User: An isoleucine sits on a loop of the target, next to a helix and a strand that a binder can grip. The target is a halobacterial output domain-containing protein from Natronosalvus, possibly just one domain of it.

Target sequence: MSHRSPTDRLVRAGGTADRPIYYDDRRGTYHTWYDGGTYEPVTTAVLMGVSTALEADLETLEPLATAIDPEALDDLFTRSVRSRSRARARTNALVVSFEYAECGIRIHESGEIVIDPR

Starting minibinder: PPSLSEEALEELREEAEFLFEIFRRLGIGPVTVEFIFEDPEAIRFLADYLRRQFRDDDDGNYAVEQDPRRPDRLRIYALRRRR

The two are predicted to dock like this:
């Protein structure tokens, strides 16, 4: 694994040591990463990121299910990670976009989650 | 010119089948899923497959769009799904 600096221009905004959340001042967006190796659902990362972006307790947010089926979303990204490992000959990128809790959400196959509170 | 091997086409068909099943489940709209491929033939294959599968779904809950200015992208909208 080569040198990696995903946070070079980002400022720590919250999260935990295992799942830090960063803020990009230039775009006004929050960034966090999902890593399928921990078995945590991608939906958990989305909820924590939105909680940080809105400075709101998780319990006050609308359920994610009002915006997107959480199990389907988790299955999509779990499958994509395994497919990427097996099918190296194809270079594909998957991005899922939706609105949740008045935030624009983008989830990249690379694991990056971008939260735009507008 | 065609560039996809038989193995690549088989893998793409399996991916398309998986994606179709996922899209049937996602449906609390609007949700956009975008794929970026290096190979325009892969994009055409997936787009044709999903259009046929969504056409068989009488509810009209899904749209497959391709922007000619972005030929490496395929965009699928899942509209509000009624239960």
């Amino acid at each position: 694994m080569s040198h990696r600096s995903p946070t070079d221009r980002l400022v720590r905004a919250g999260g935990t040591a295992d799942r830090p959340i960063y803020y990009d001042d230039r775009r006004g967006t929050y960034h966090t990463w999902y890593d399928g190796g921990t078995y945590e659902p991608v939906t958990t990362a989305v909820l924590m990121g939105v909680s940080t972006a809105l400075e709101a307790d998780l319990e006050t947010l609308e359920p994610l299910a009002t915006a997107i089926d959480p199990e389907a979303l988790d299955d999509l990204f779990t499958r994509s990670v395994r497919s990427r490992s097996r099918a190296r000959a194809r270079t594909n990128a998957l991005v899922v976009s939706f609105e949740y809790a008045e935030c624009g959400i983008r989830i990249h196959e690379s694991g990056e989650i971008v939260i735009d509170p507008r | 010119p065609p560039s996809l091997s038989e193995e690549a086409l088989e893998e793409l068909r399996e991916e398309a089948e998986f994606l179709f099943e996922i899209f049937r489940r996602l449906g609390i709209g609007p949700v956009t899923v975008e794929f970026i491929f290096e190979d325009p033939e892969a994009i055409r294959f997936l787009a044709d497959y999903l259009r046929r599968q969504f056409r068989d779904d009488d509810d009209g809950n899904y749209a497959v769009e391709q922007d000619p200015r972005r030929p490496d992208r395929l965009r699928i909208y899942a509209l509000r799904r009624r239960r």

How do the two meet?

Advisor: Every structure and outcome here is computed, and none is measured. The binder's first helix lies against the target helix carrying Ala72 and Leu76, while its first strand pairs with the target strand around Val95. That loop isoleucine, Ile68, touches both. Each round makes one edit to the best binder so far, the parent sequence.

User: Would one anticipate that isoleucine 22 to valine weakens binding?

Advisor: No, comparable binding is anticipated. In the binder's helix, valine keeps isoleucine's contact with target Leu76 and adds Ala72, though binder Glu15 loses its salt bridge to target Arg79. The parent sequence stays.

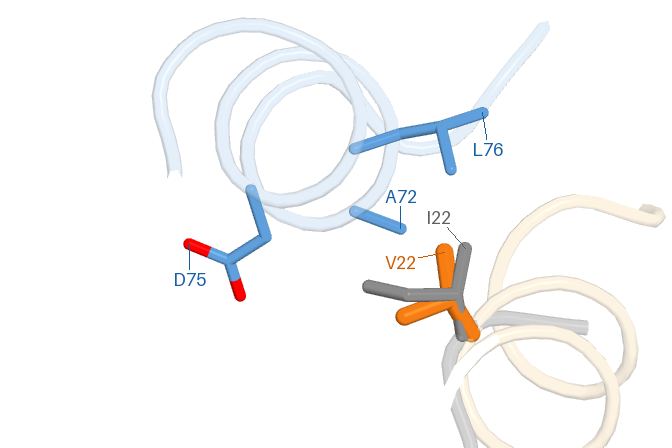
Isoleucine 22 to valine near Ala72, Asp75 and Leu76, with the old side chain gray, the new one orange and target residues blue. The close-ups each come from a single predicted structure, whose polar contacts are dashed; a bond that most other predictions lack is treated as absent in the text.

User: True or false: glutamate 11 to methionine changes binding very little.

Advisor: True, as predicted. This helix position trades a glancing contact with target Arg90 for packing against Arg86, and the edit is dropped.

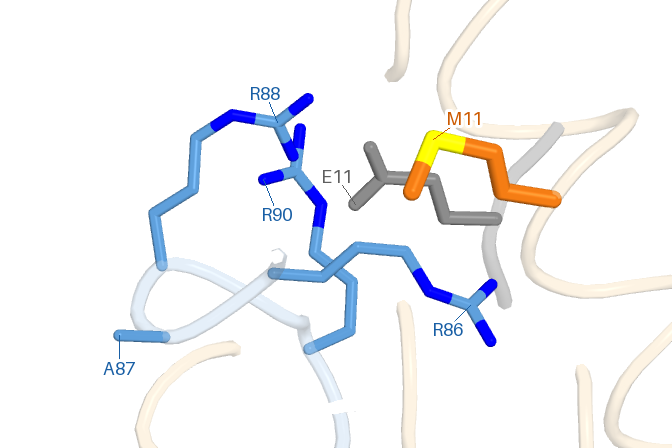
Glutamate 11 to methionine beside target Arg86 and Arg90.

User: Does threonine 32 to lysine make a weaker or stronger partner?

Advisor: Neither, by prediction. Both residues hydrogen-bond to target Ser97 through the strand backbone, and lysine's added packing there brings no evident benefit. Threonine stays.

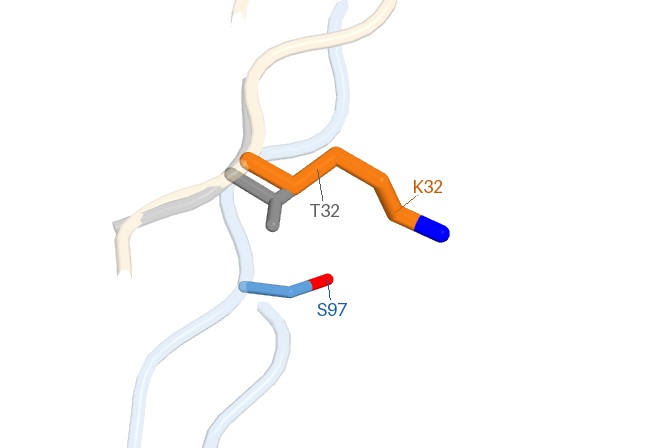
Threonine 32 to lysine beside target Ser97.

User: Should isoleucine 28 to glycine bind less well?

Advisor: No, similar binding is expected. With or without a side chain, this loop residue only brushes target Ala65, Thr66 and Ala67. Isoleucine is retained.

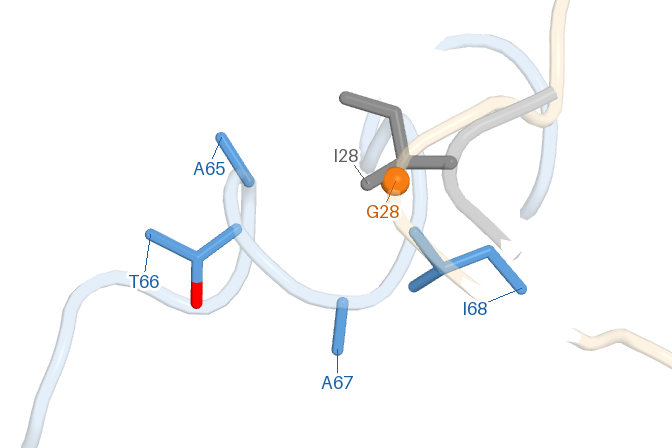
Isoleucine 28 to glycine along target Ala65 to Ile68.

User: True or false: leucine 26 to histidine makes little difference.

Advisor: True, in the model. This helix leucine rests against target Ile68 and Ala72, with a backbone hydrogen bond to Asp69. Histidine gives up Ile68 but hydrogen-bonds to Asp69 and touches Glu71 and Ala72, so polar contacts may offset lost hydrophobic ones. Leucine stays.

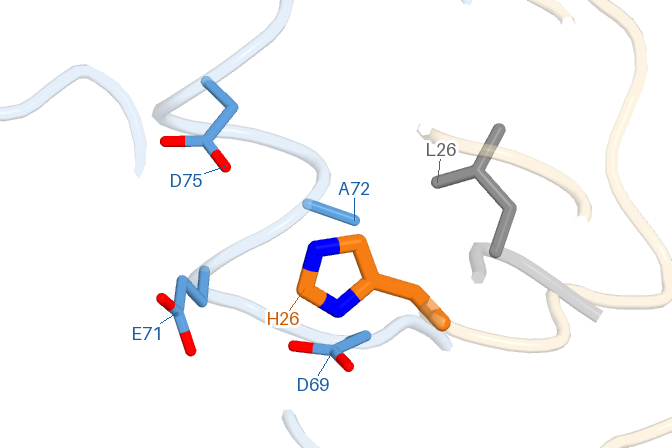
Leucine 26 to histidine near target Asp69, Glu71 and Ala72, with the old binder overlaid on the new pose.

User: Is the glutamate 34 to leucine variant weaker or stronger?

Advisor: Apparently neither, in predicted binding. The strand's backbone hydrogen bond to target Val95 survives the loss of charge, although the Glu15 salt bridge elsewhere on the binder lapses. The edit is set aside.

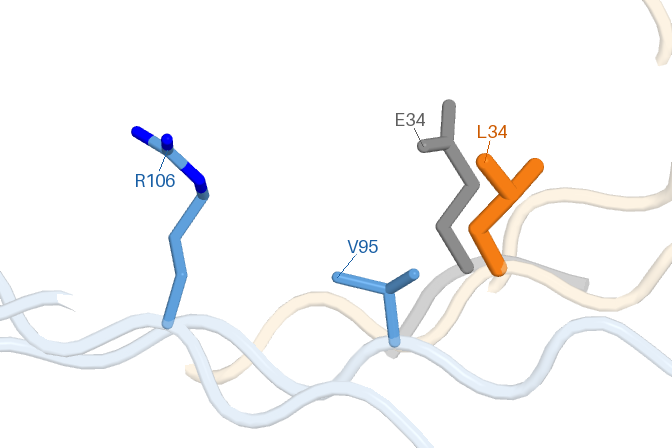
Glutamate 34 to leucine near target Val95 and Arg106.

User: Would glutamate 14 to aspartate be expected to weaken binding?

Advisor: No, it is predicted to be about level. Either acid only grazes target Arg79 from the helix, and the parent sequence stands.

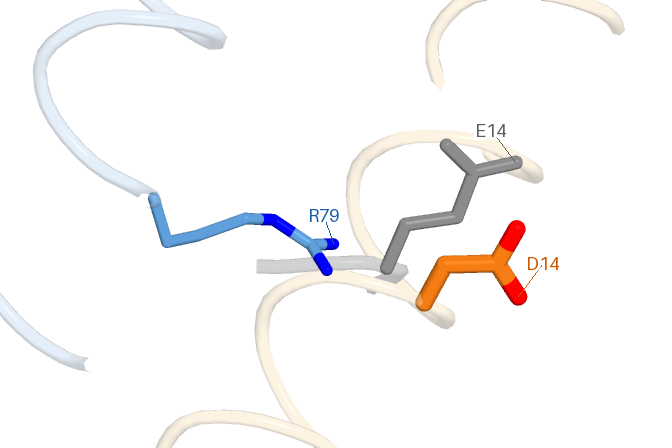
Glutamate 14 to aspartate near target Arg79.

User: True or false: glutamate 34 to aspartate changes binding very little.

Advisor: False; predicted binding improves, and this becomes the parent sequence. The backbone bond to target Val95 is unchanged, while binder Ile28 now meets target Ile68. The shorter acid may let the binder settle differently, but the local contacts do not explain the gain.

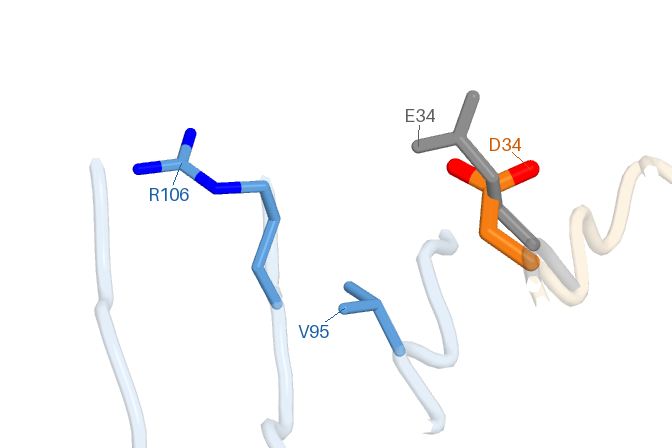
Glutamate 34 to aspartate near target Val95 and Arg106.

User: Is the partner weaker or stronger with leucine 12 to alanine?

Advisor: Weaker, the prediction suggests, so leucine stays. It only skims target Arg90, whereas alanine makes no lasting contact, and binder Ile28 slips off target Ile68. Perhaps leucine helps hold the binder's helix in place.

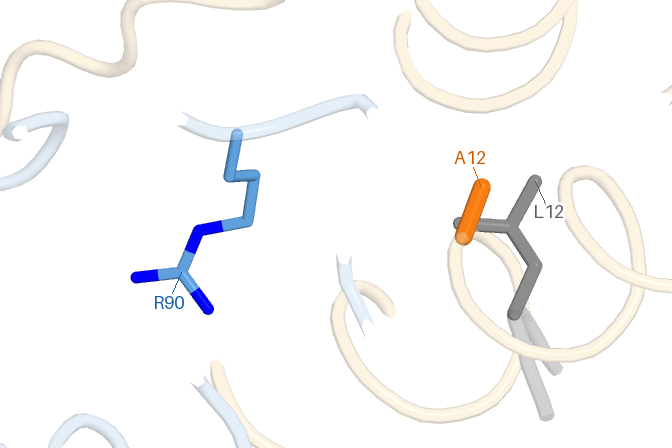
Leucine 12 to alanine near target Arg90.

User: Would one anticipate poorer binding from isoleucine 36 to threonine?

Advisor: No, one would anticipate better binding, and the edit is carried forward. Threonine still touches target Ala93, although isoleucine's backbone hydrogen bond to it is absent in this model. A smaller, polar side chain may suit the strand's end, but the contacts leave the improvement unexplained.

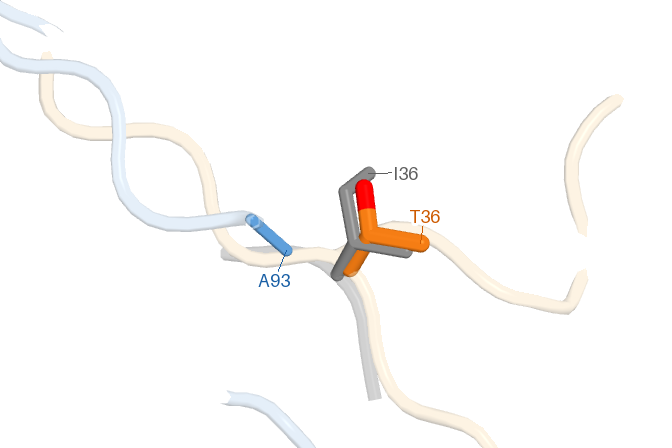
Isoleucine 36 to threonine beside target Ala93.

User: True or false: leucine 26 to phenylalanine has little effect.

Advisor: True, as computed. Leucine by now touches target Ile68, Ala72 and Leu73. The ring keeps these and reaches Leu76, but backbone bonds to the target's loop at Asp69 and Ala67 are lost. The changes seem to cancel, so leucine remains.

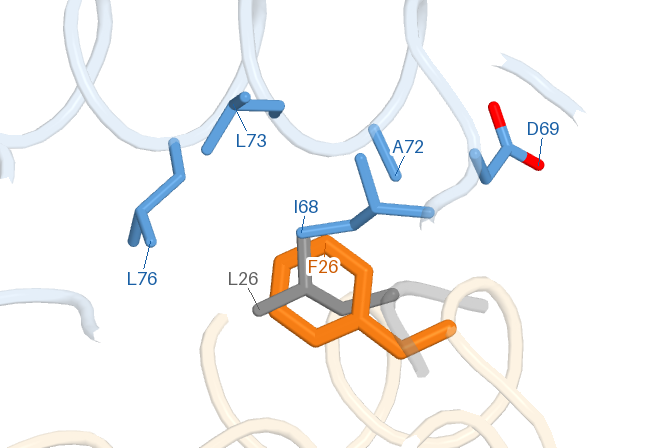
Leucine 26 to phenylalanine among target Ile68, Ala72, Leu73 and Leu76.

User: Does leucine 26 to valine give a weaker or stronger partner?

Advisor: Weaker, it appears from the prediction. Valine retains target Ile68 and Ala72 but loses Leu73 and the backbone bond to Asp69. It is probably too short for this hollow, and it is not kept.

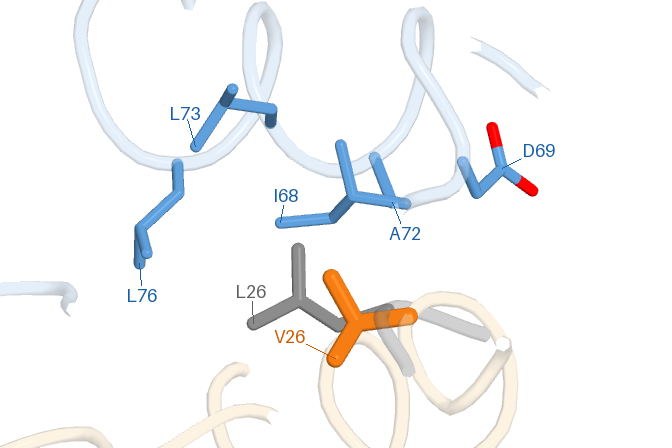
Leucine 26 to valine among target Ile68, Asp69, Ala72 and Leu73.

User: Should leucine 19 to alanine bind less well?

Advisor: Yes, weaker binding is anticipated, and leucine is retained. Only a faint contact with target Leu76 disappears, which hardly accounts for the drop. This helix residue may support the binder's own core.

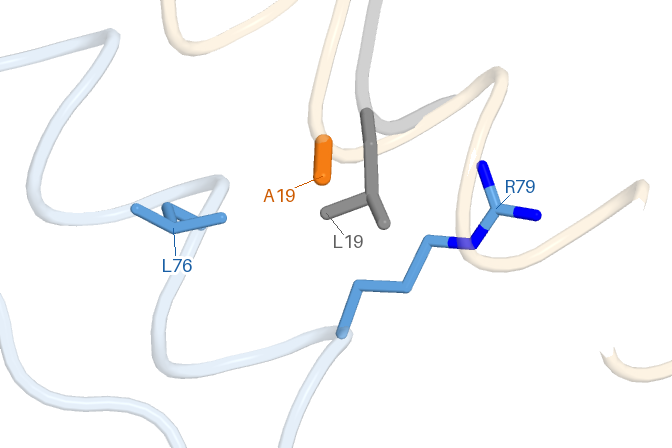
Leucine 19 to alanine near target Leu76 and Arg79.

User: True or false: phenylalanine 35 to isoleucine leaves binding much the same.

Advisor: False; modelled binding improves, giving a new parent sequence. Both residues lie against target Leu94, but now binder Val33 joins them, and binder Ile22 gains target Ala72 and Asp75. A compact, branched side chain suits a strand and may let its neighbors close in.

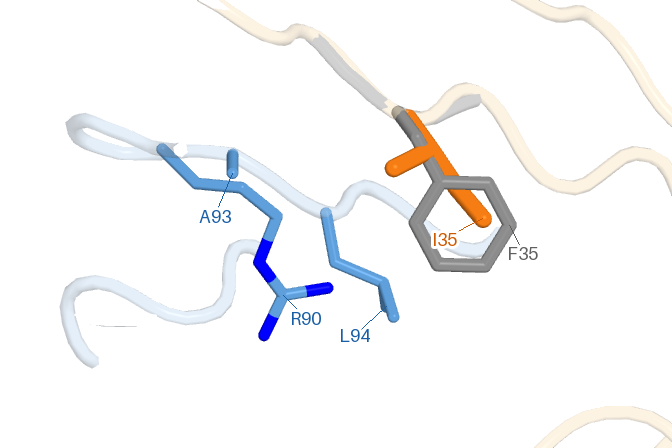
Phenylalanine 35 to isoleucine beside target Ala93 and Leu94.

User: Is the glutamate 7 to aspartate variant weaker or stronger?

Advisor: Neither, by prediction. This early helix position has no steady hold on the target in either form, though binder Phe18 and Ile22 shed some packing. Glutamate stays.

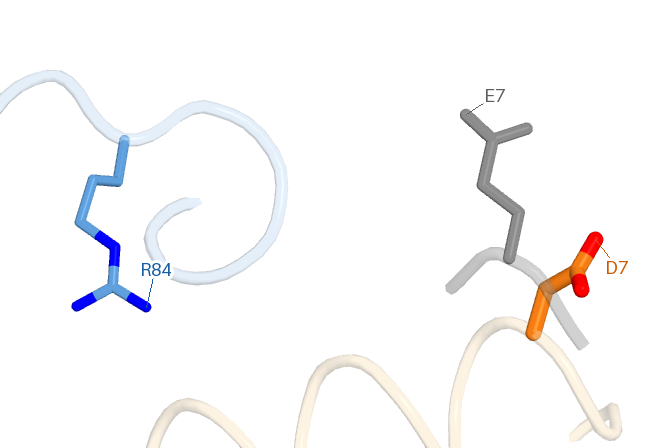
Glutamate 7 to aspartate with target Arg84.

User: Would one expect isoleucine 35 to alanine to weaken binding?

Advisor: Yes, a drop is expected. Alanine only grazes target Ala93 and Leu94, and the contacts binder Val33 and Ile22 make with target Leu94 and Ala72 go too. A methyl group likely leaves a gap, so isoleucine stays.

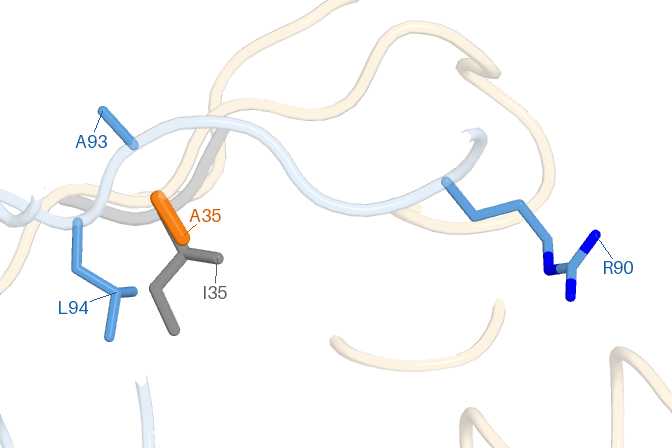
Isoleucine 35 to alanine beside target Ala93 and Leu94.

User: True or false: leucine 26 to alanine changes binding very little.

Advisor: False; predicted binding deteriorates sharply, and the edit is discarded. Alanine loses target Ile68 and Leu73 and scarcely reaches Asp69 or Ala72. Binder Ile28 and Gly29 also lose contacts with the target's loop. Since histidine and phenylalanine are tolerated while valine falls short, reach seems to matter more here than strict hydrophobicity.

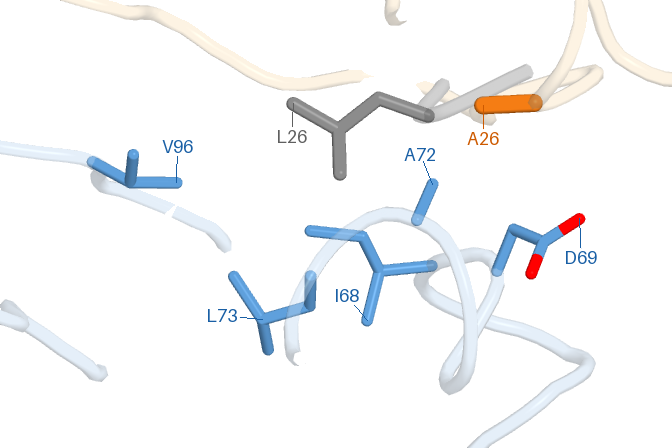
Leucine 26 to alanine among target Ile68, Asp69, Ala72 and Leu73.

User: Does phenylalanine 18 to glutamate make a weaker or stronger partner?

Advisor: Apparently neither, as modelled. The ring's packing against target Leu76 and Arg79 gives way to a salt bridge with Arg82. Binder Glu15 and Leu19 take up Arg79, and binder Phe23 meets Leu76, which plausibly compensates. Phenylalanine stays.

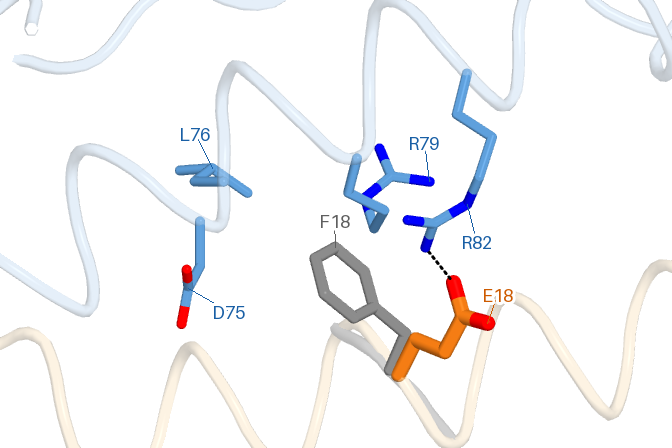
Phenylalanine 18 to glutamate near target Leu76, Arg79 and Arg82.

User: Which design is best overall?

Advisor: The one combining glutamate 34 to aspartate, isoleucine 36 to threonine and phenylalanine 35 to isoleucine. It is predicted to bind far better than the start, with a confidently modelled interface in which Thr36 does make the backbone bond to target Ala93.

Final sequence: PPSLSEEALEELREEAEFLFEIFRRLGIGPVTVDITFEDPEAIRFLADYLRRQFRDDDDGNYAVEQDPRRPDRLRIYALRRRR

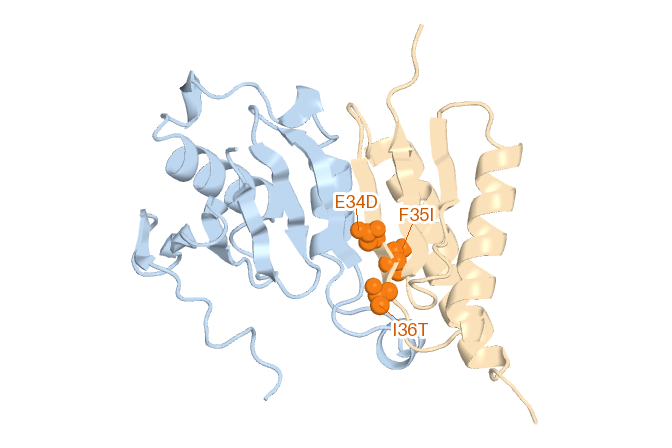
The final complex, target pale blue and binder pale orange, with side chains that differ from the start as orange spheres.

User: What does this target want from a binder?

Advisor: The predictions favor a strand whose backbone, at binder positions 32, 34 and 36, pairs with target Ser97, Val95 and Ala93. Along it they prefer aspartate at 34, threonine at 36 and a medium-sized hydrophobic residue, isoleucine, at 35 against target Leu94.

On the helix they favor at least leucine's reach at 26, against target Ile68, Ala72 and Leu73. Binder Phe18 and Ile22 cover target Leu76, though each tolerates the replacement tried, and binder Arg25 forms a salt bridge with target Asp75. The edits at binder positions 7, 11 and 14 make little difference.

The predictions argue against valine and especially alanine at 26, against alanine at 35, and against trimming binder Leu12 or Leu19 to alanine, however little those leucines touch the target.